# Minibinder variants against a Plasmodium methyltransferase small domain-containing protein

The target was the methyltransferase small domain-containing protein from Plasmodium.

Target sequence: MASPPEVKINFDHIYTNEGVRKHVYLPSSDTFTCLEALEEDVENIPPTVQVALEMGTGSGYLILSLHELLLKKKQKLDLLYCLDINEKACKCVRKLTLDNKISNVEIINTDLFSNLRQCKQFDLVLFNPPYVPTEQDEMNKTDIVASYAGGQYGREIILKFLLSVYDYVSDKGVIYLLMEKNNRPNEILKDDNISSRFNYTELKRKRTLNESIFIYKLSKKGS

Starting binder sequence: MKIKPILEIKVKDEEKGQEVILYFQYSTETSPETQIRQLEINKQLYSDKEFNKLLKELIKEVKK

The predicted pose of the binder on its target:
Amino acid sequence: MASPPEVKINFDHIYTNEGVRKHVYLPSSDTFTCLEALEEDVENIPPTVQVALEMGTGSGYLILSLHELLLKKKQKLDLLYCLDINEKACKCVRKLTLDNKISNVEIINTDLFSNLRQCKQFDLVLFNPPYVPTEQDEMNKTDIVASYAGGQYGREIILKFLLSVYDYVSDKGVIYLLMEKNNRPNEILKDDNISSRFNYTELKRKRTLNESIFIYKLSKKGS
Amino acid sequence: MKIKPILEIKVKDEEKGQEVILYFQYSTETSPETQIRQLEINKQLYSDKEFNKLLKELIKEVKK
């Protein structure tokens, strides 16, 4: 029997546009693992979650899929903030929001939180970071390389994010963060600078031949 | 009303010389409460100079 579809986002632009396919990281197994974790955790997302942000939004697939998922349970986000260092990713999200008539989206071409003042307004933050161990000469790119280039142990961007995000997440906000086995997530999460600020749980673990993906949910320790 | 102007606003960080591009979306179909919330967040998130530039462009777009 068909499930009752209430909201369906059209992602055709991601797959039919050669410019997007050439320059923007397409949804892949890591993206789908993040989405599966969100689907499994959706009933734990309180109705007070109103403003979402995706760091490194890429094609926009994940945050727009979250929007669709919440609408199915009759929860409408007030605002979505889509951030990416790759200008072509930002244009992809812009096209998707136009195609789907989604007007509550802010799109920012920026390097993580650079040039943005702290505001503690984001109730739900998504980050599927560049987690691939790479050489330093790949770390200064703003094109598709930025979607995977994570430096030493693949953790340099993850660490920059974690050391800054505290001042952007609302007091009761949550963070969904993807890491890979080579990042050594336990070392990151138990580091004093991070563990003093955040509680965490592992929501999902998925092993493939080449990768072991972990999805963590972080929340702020009390004030 | 189906007007959905999208404003591309280039903002330069004078201290760093870096350029930030905002793809601001405005729609008369969005509730006034959502529009106010968006402006309140953006006022905190962006510098005063950047936010004032955003406001001037938005006002210009609304005046037709």

All structures and effects on binding were computed, and none was tested by experiment.

## Trial 1: Q25R+R37M

In the starting binder, the first parent, loop residue Q25 hydrogen-bonded to target T97. Binder R37, in helix 1, hydrogen-bonded to target Q50 and formed a salt bridge with target D78. Much weaker binding was computed for Q25R+R37M, and the parent was kept. The variant could not be placed reliably on the target, and the loss could not be assigned to either edit.

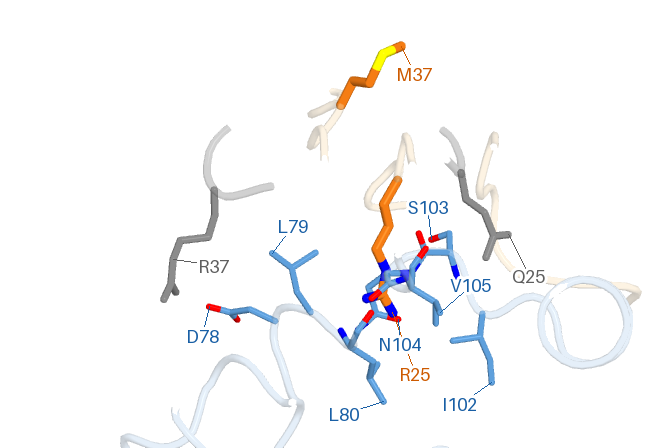
Q25R+R37M laid onto the parent's pose, with old side chains gray, new ones orange and target residues, including D78, L79 and V105, blue. The close-ups each come from a single predicted structure, whose polar contacts are dashed; a bond that most other predictions lack is treated as absent in the text.

## Trial 2: N42F

Binder N42, in helix 1, hydrogen-bonded to target Y81 and E106. In the presence of N42F, predicted binding appeared essentially unaffected, and the edit was not kept. Phenylalanine made no steady target contact, and the bond from binder Y46 to target E106 also disappeared, suggesting that these hydrogen bonds added little.

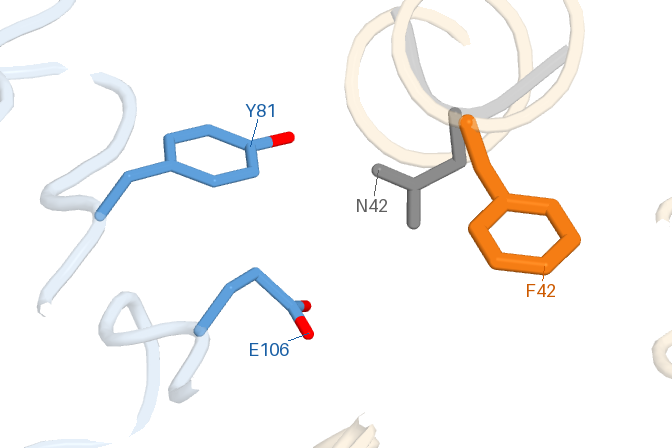
N42F beside target Y81 and E106.

## Trial 3: Q44S

Binder Q44, in helix 1, made a hydrogen bond to target Q121 and a backbone hydrogen bond to target R117. With Q44S, the binder was expected to bind far less avidly, so the parent stayed. No dependable model of the complex emerged. Serine may have been too short to reach target Q121.

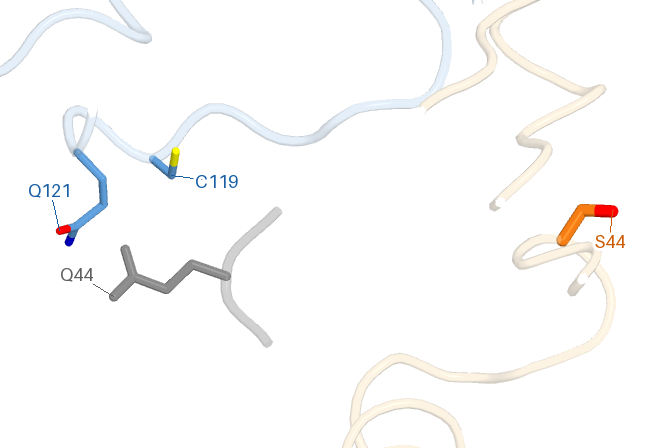
Q44S laid onto the parent's pose, near target C119 and Q121.

## Trial 4: L45E

Binder L45, in helix 1, nestled among target Y81, L116, F122 and Y168, its backbone bonded to that of target R117. Given L45E, modeled binding dropped sharply, and the edit was discarded. The variant's position on the target was uncertain. Burying a carboxylate in this largely hydrophobic pocket was probably costly, because a charged group must shed its water to enter.

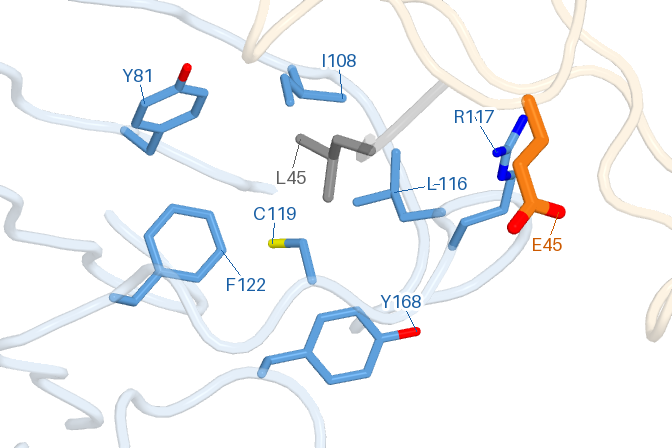
L45E laid onto the parent's pose, among target Y81, L116, F122 and Y168.

## Trial 5: T30L

Binder T30, in a loop, hydrogen-bonded to target S103. T30L was predicted to be beneficial for binding, and the variant became the parent. Leucine rested against target N104 instead, while the salt bridge from binder E8 to target R94 was lost. Packing a larger nonpolar side chain against this target loop may have been worth more than a hydrogen bond that water could also supply.

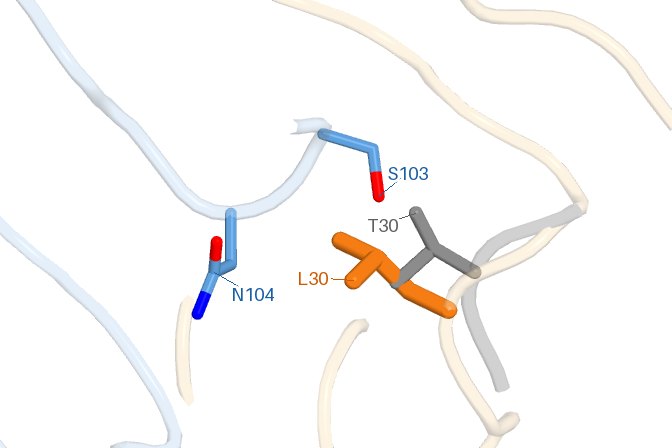
T30L beside target S103 and N104.

## Trial 6: F24D

Binder F24, in strand 2, lay against target E106. The F24D variant was predicted to bind about as well as the parent and was not carried forward. Aspartate only grazed target V105, E106 and I107. New packing, of binder E29 on target S103 and binder Q38 on target E106, may have offset the loss of the ring and of hydrogen bonds from binder Q25 and N42.

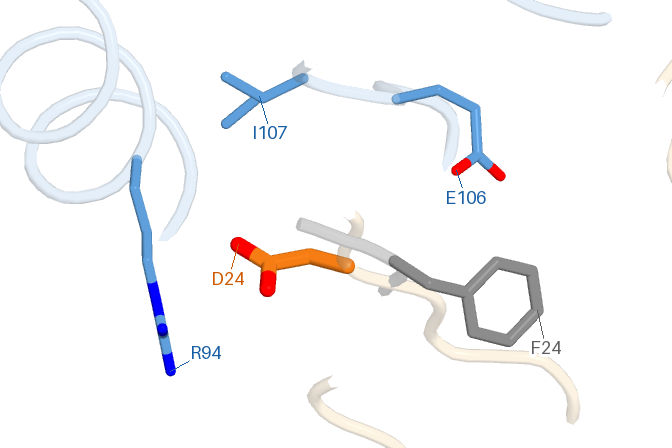
F24D near target R94, E106 and I107.

## Trial 7: Y23F

Binder Y23, in strand 2, hydrogen-bonded to target E87 and packed against target C90, R94 and I107, pairing backbones with the last. Essentially unaltered binding was computed for Y23F, and the parent stayed. Phenylalanine kept the backbone bond and touched target C90, K91 and I107. The ring and backbone therefore seemed to matter more than the hydroxyl.

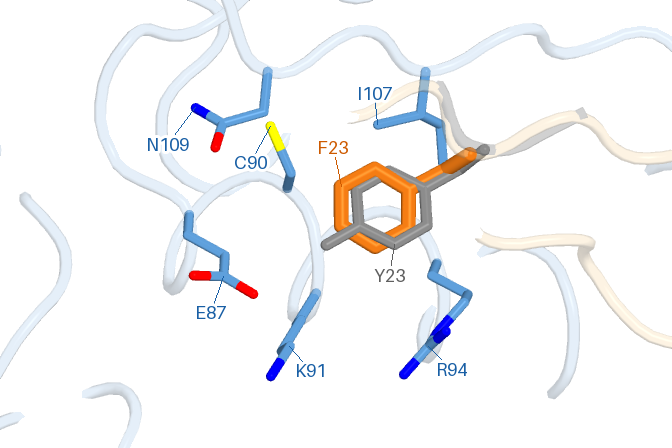
Y23F among target E87, C90, K91, R94 and I107.

## Trial 8: R37K

Binder R37 still held its hydrogen bond to target Q50 and its salt bridge to target D78. In the presence of R37K, modeled binding appeared little changed, and arginine was retained. Lysine reproduced both interactions and also leaned on target V51, as might be expected of another long, positively charged side chain.

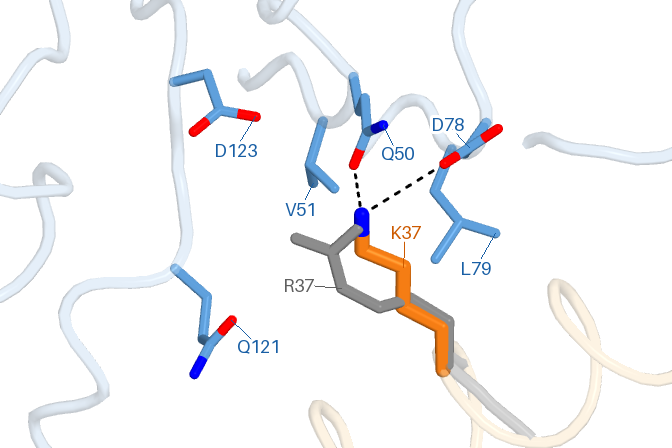
R37K near target Q50, V51 and D78.

## Trial 9: E50L

Binder E50, in helix 2, only brushed target N115. With E50L, the binder was expected to bind more avidly, and this variant became the parent. Leucine had no lasting target contact, so direct contacts did not explain the gain. Elsewhere, binder E8 regained its salt bridge with target R94, and binder I21 and L45 gained packing, while binder L22, Q25 and Q44 lost contacts. An indirect effect on the binder's fold was possible.

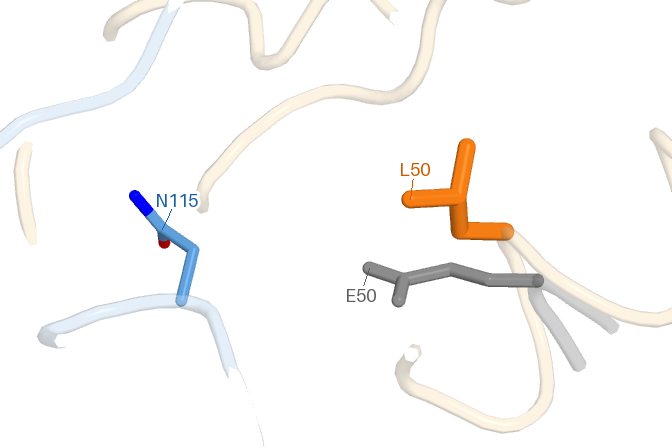
E50L near target N115.

## Trial 10: I21T+L22Y

In strand 2, binder I21 packed against target E87 and N109 and paired backbones with the latter. Binder L22 lightly touched target E106, I107 and I108. Given I21T+L22Y, predicted binding dropped, and neither edit was kept. Threonine retained only the backbone bond, while tyrosine settled against target I108. Losing the isoleucine's packing may have hurt, but the two edits were not separated.

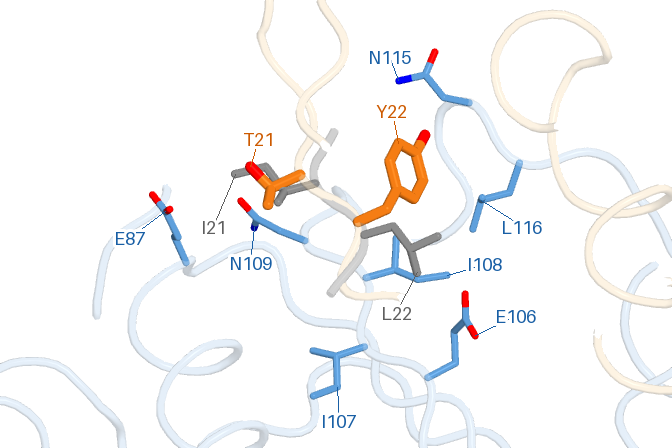
I21T+L22Y near target E87, I108 and N109.

## Trial 11: N42Y+Q44L

Binder N42 hydrogen-bonded to target Y81 and E106, and binder Q44 to target Q121. Relative to the parent, N42Y+Q44L was predicted to be detrimental to binding and was set aside. Tyrosine bonded to and packed against target E106, which lost its bond to binder Y46. Leucine touched target Q121 without a hydrogen bond. The earlier single edits pointed toward binder position 44 as the cause, though this pair could not establish that.

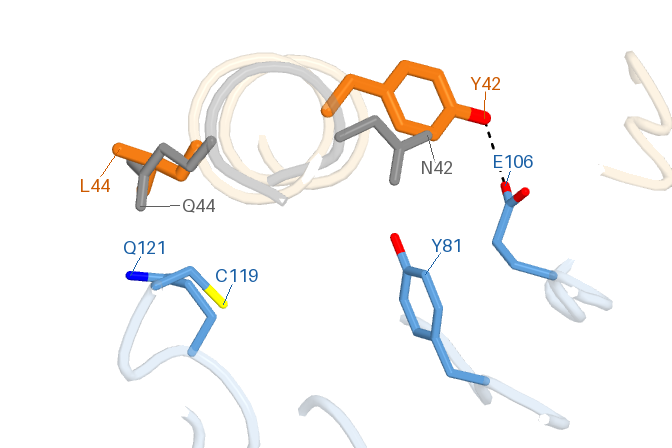
N42Y+Q44L near target Y81, E106, C119 and Q121.

## Trial 12: S27A+R37T

Binder S27, in a loop, skimmed target S103, and binder R37 engaged target Q50 and D78. The S27A+R37T variant was computed to bind about as well as the parent, which stayed. Alanine likewise skimmed target S103, and threonine scarcely reached target L79. The arginine's salt bridge and hydrogen bond thus seemed dispensable, at least alongside S27A.

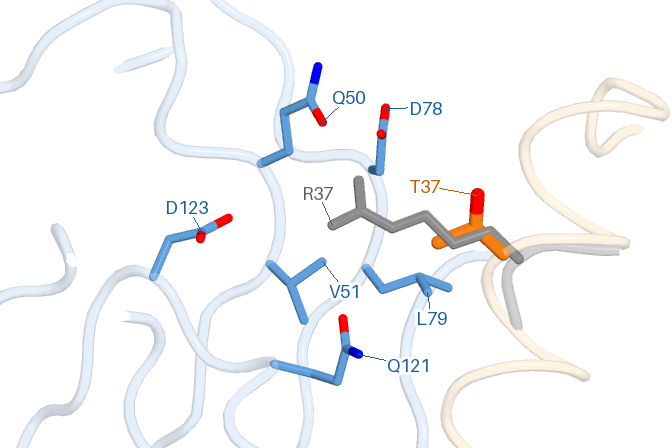
R37T near target Q50, D78 and L79.

## Trial 13: E8R+Q44Y

Binder E8, in strand 1, formed a salt bridge with target R94, and binder Q44 hydrogen-bonded to target Q121. Weaker binding was computed for E8R+Q44Y, and the pair was discarded. Arginine formed a salt bridge with target E87 instead. Tyrosine made a backbone hydrogen bond to target R117 but none to target Q121. That missing bond fitted the other replacements of binder Q44, although the charge reversal could also have contributed.

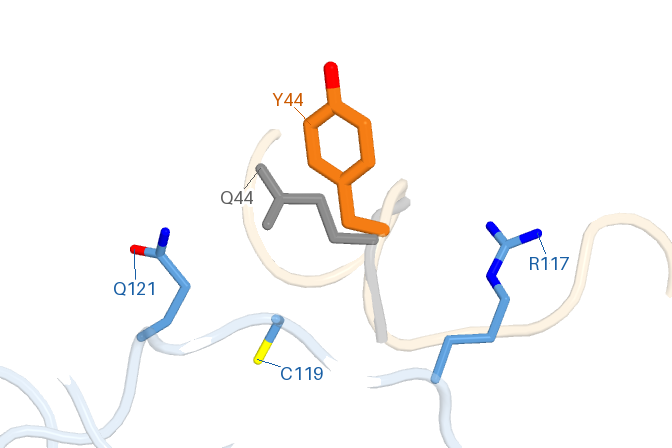
Q44Y near target R117, C119 and Q121.

## Trial 14: L22H

Binder L22 made only glancing contact with target E106, I107 and I108. In the presence of L22H, predicted binding appeared diminished, and leucine was retained. Histidine packed against target I108, but binder I6, E8 and I21 lost contacts with target L98, R94 and N109, respectively. A polar ring here may have shifted the seating of the binder's strands.

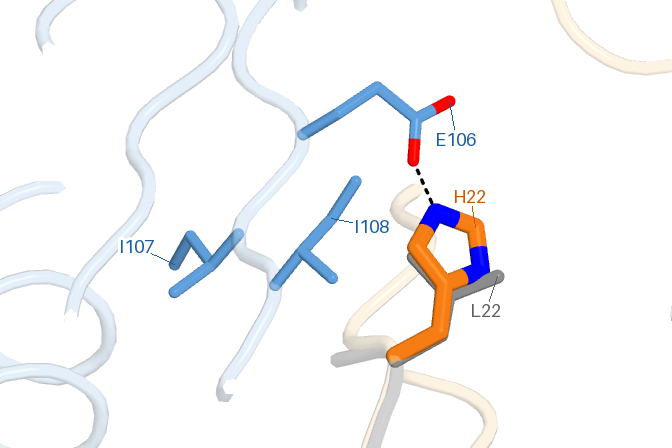
L22H beside target E106, I107 and I108.

## Trial 15: I6Y+K16N

Binder loop residue I6 packed against target R94 and L98, while binder K16, in another loop, hardly reached target S114. With I6Y+K16N, the binder was expected to bind more avidly, and both edits were kept. Tyrosine preserved the old packing, added target I107, and hydrogen-bonded to target T97 and the backbone of target V105. Asparagine made no stable target contact, and binder D13 lost its packing on target N115. The tyrosine's ring and hydroxyl offered a plausible explanation, but neither edit was tried alone.

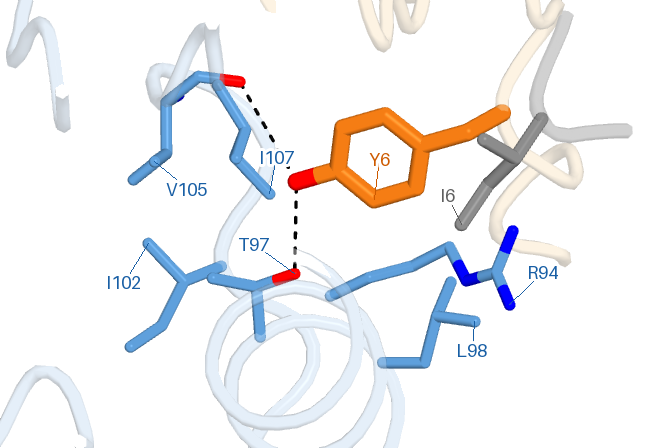
I6Y among target R94, T97, L98, V105 and I107.

## The best design and what the predictions favored

The best design carried I6Y+K16N+T30L+E50L and was predicted to bind far better than the starting binder.

Final binder sequence: MKIKPYLEIKVKDEENGQEVILYFQYSTELSPETQIRQLEINKQLYSDKLFNKLLKELIKEVKK

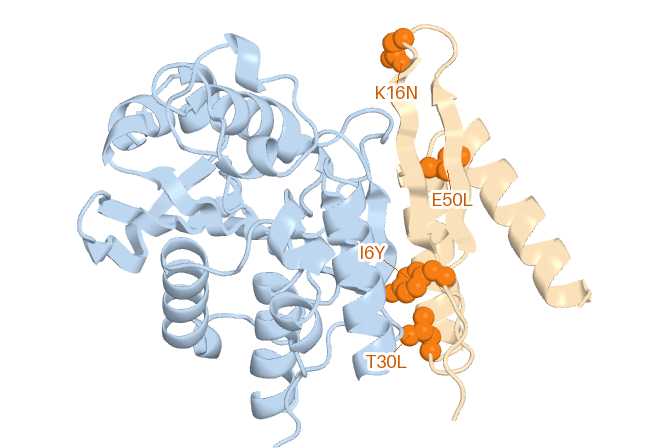
The whole final complex, with the target pale blue, the binder pale orange and the side chains that differ from the start as orange spheres.

The predictions favored a binder anchored in two places. In helix 1, they favored a hydrophobic leucine at binder position 45, filling the pocket of target Y81, L116, F122 and Y168, and a glutamine at 44, able to hydrogen-bond to target Q121. In strand 2, they favored backbone pairing with target I107 and N109, with aliphatic side chains at binder positions 21 and 22 and either tyrosine or phenylalanine at 23.

Around these anchors, predicted gains came with leucine at binder positions 30 and 50, and with tyrosine at 6 together with asparagine at 16. Binder positions 24, 27, 37 and 42 tolerated at least some substitutions, so a modeled hydrogen bond or salt bridge did not by itself mark a residue as essential.

The predictions argued against a negative charge at binder position 45, against replacing binder Q44 and against a polar ring at 22. They also strongly disfavored Q25R+R37M, for reasons that remained unresolved.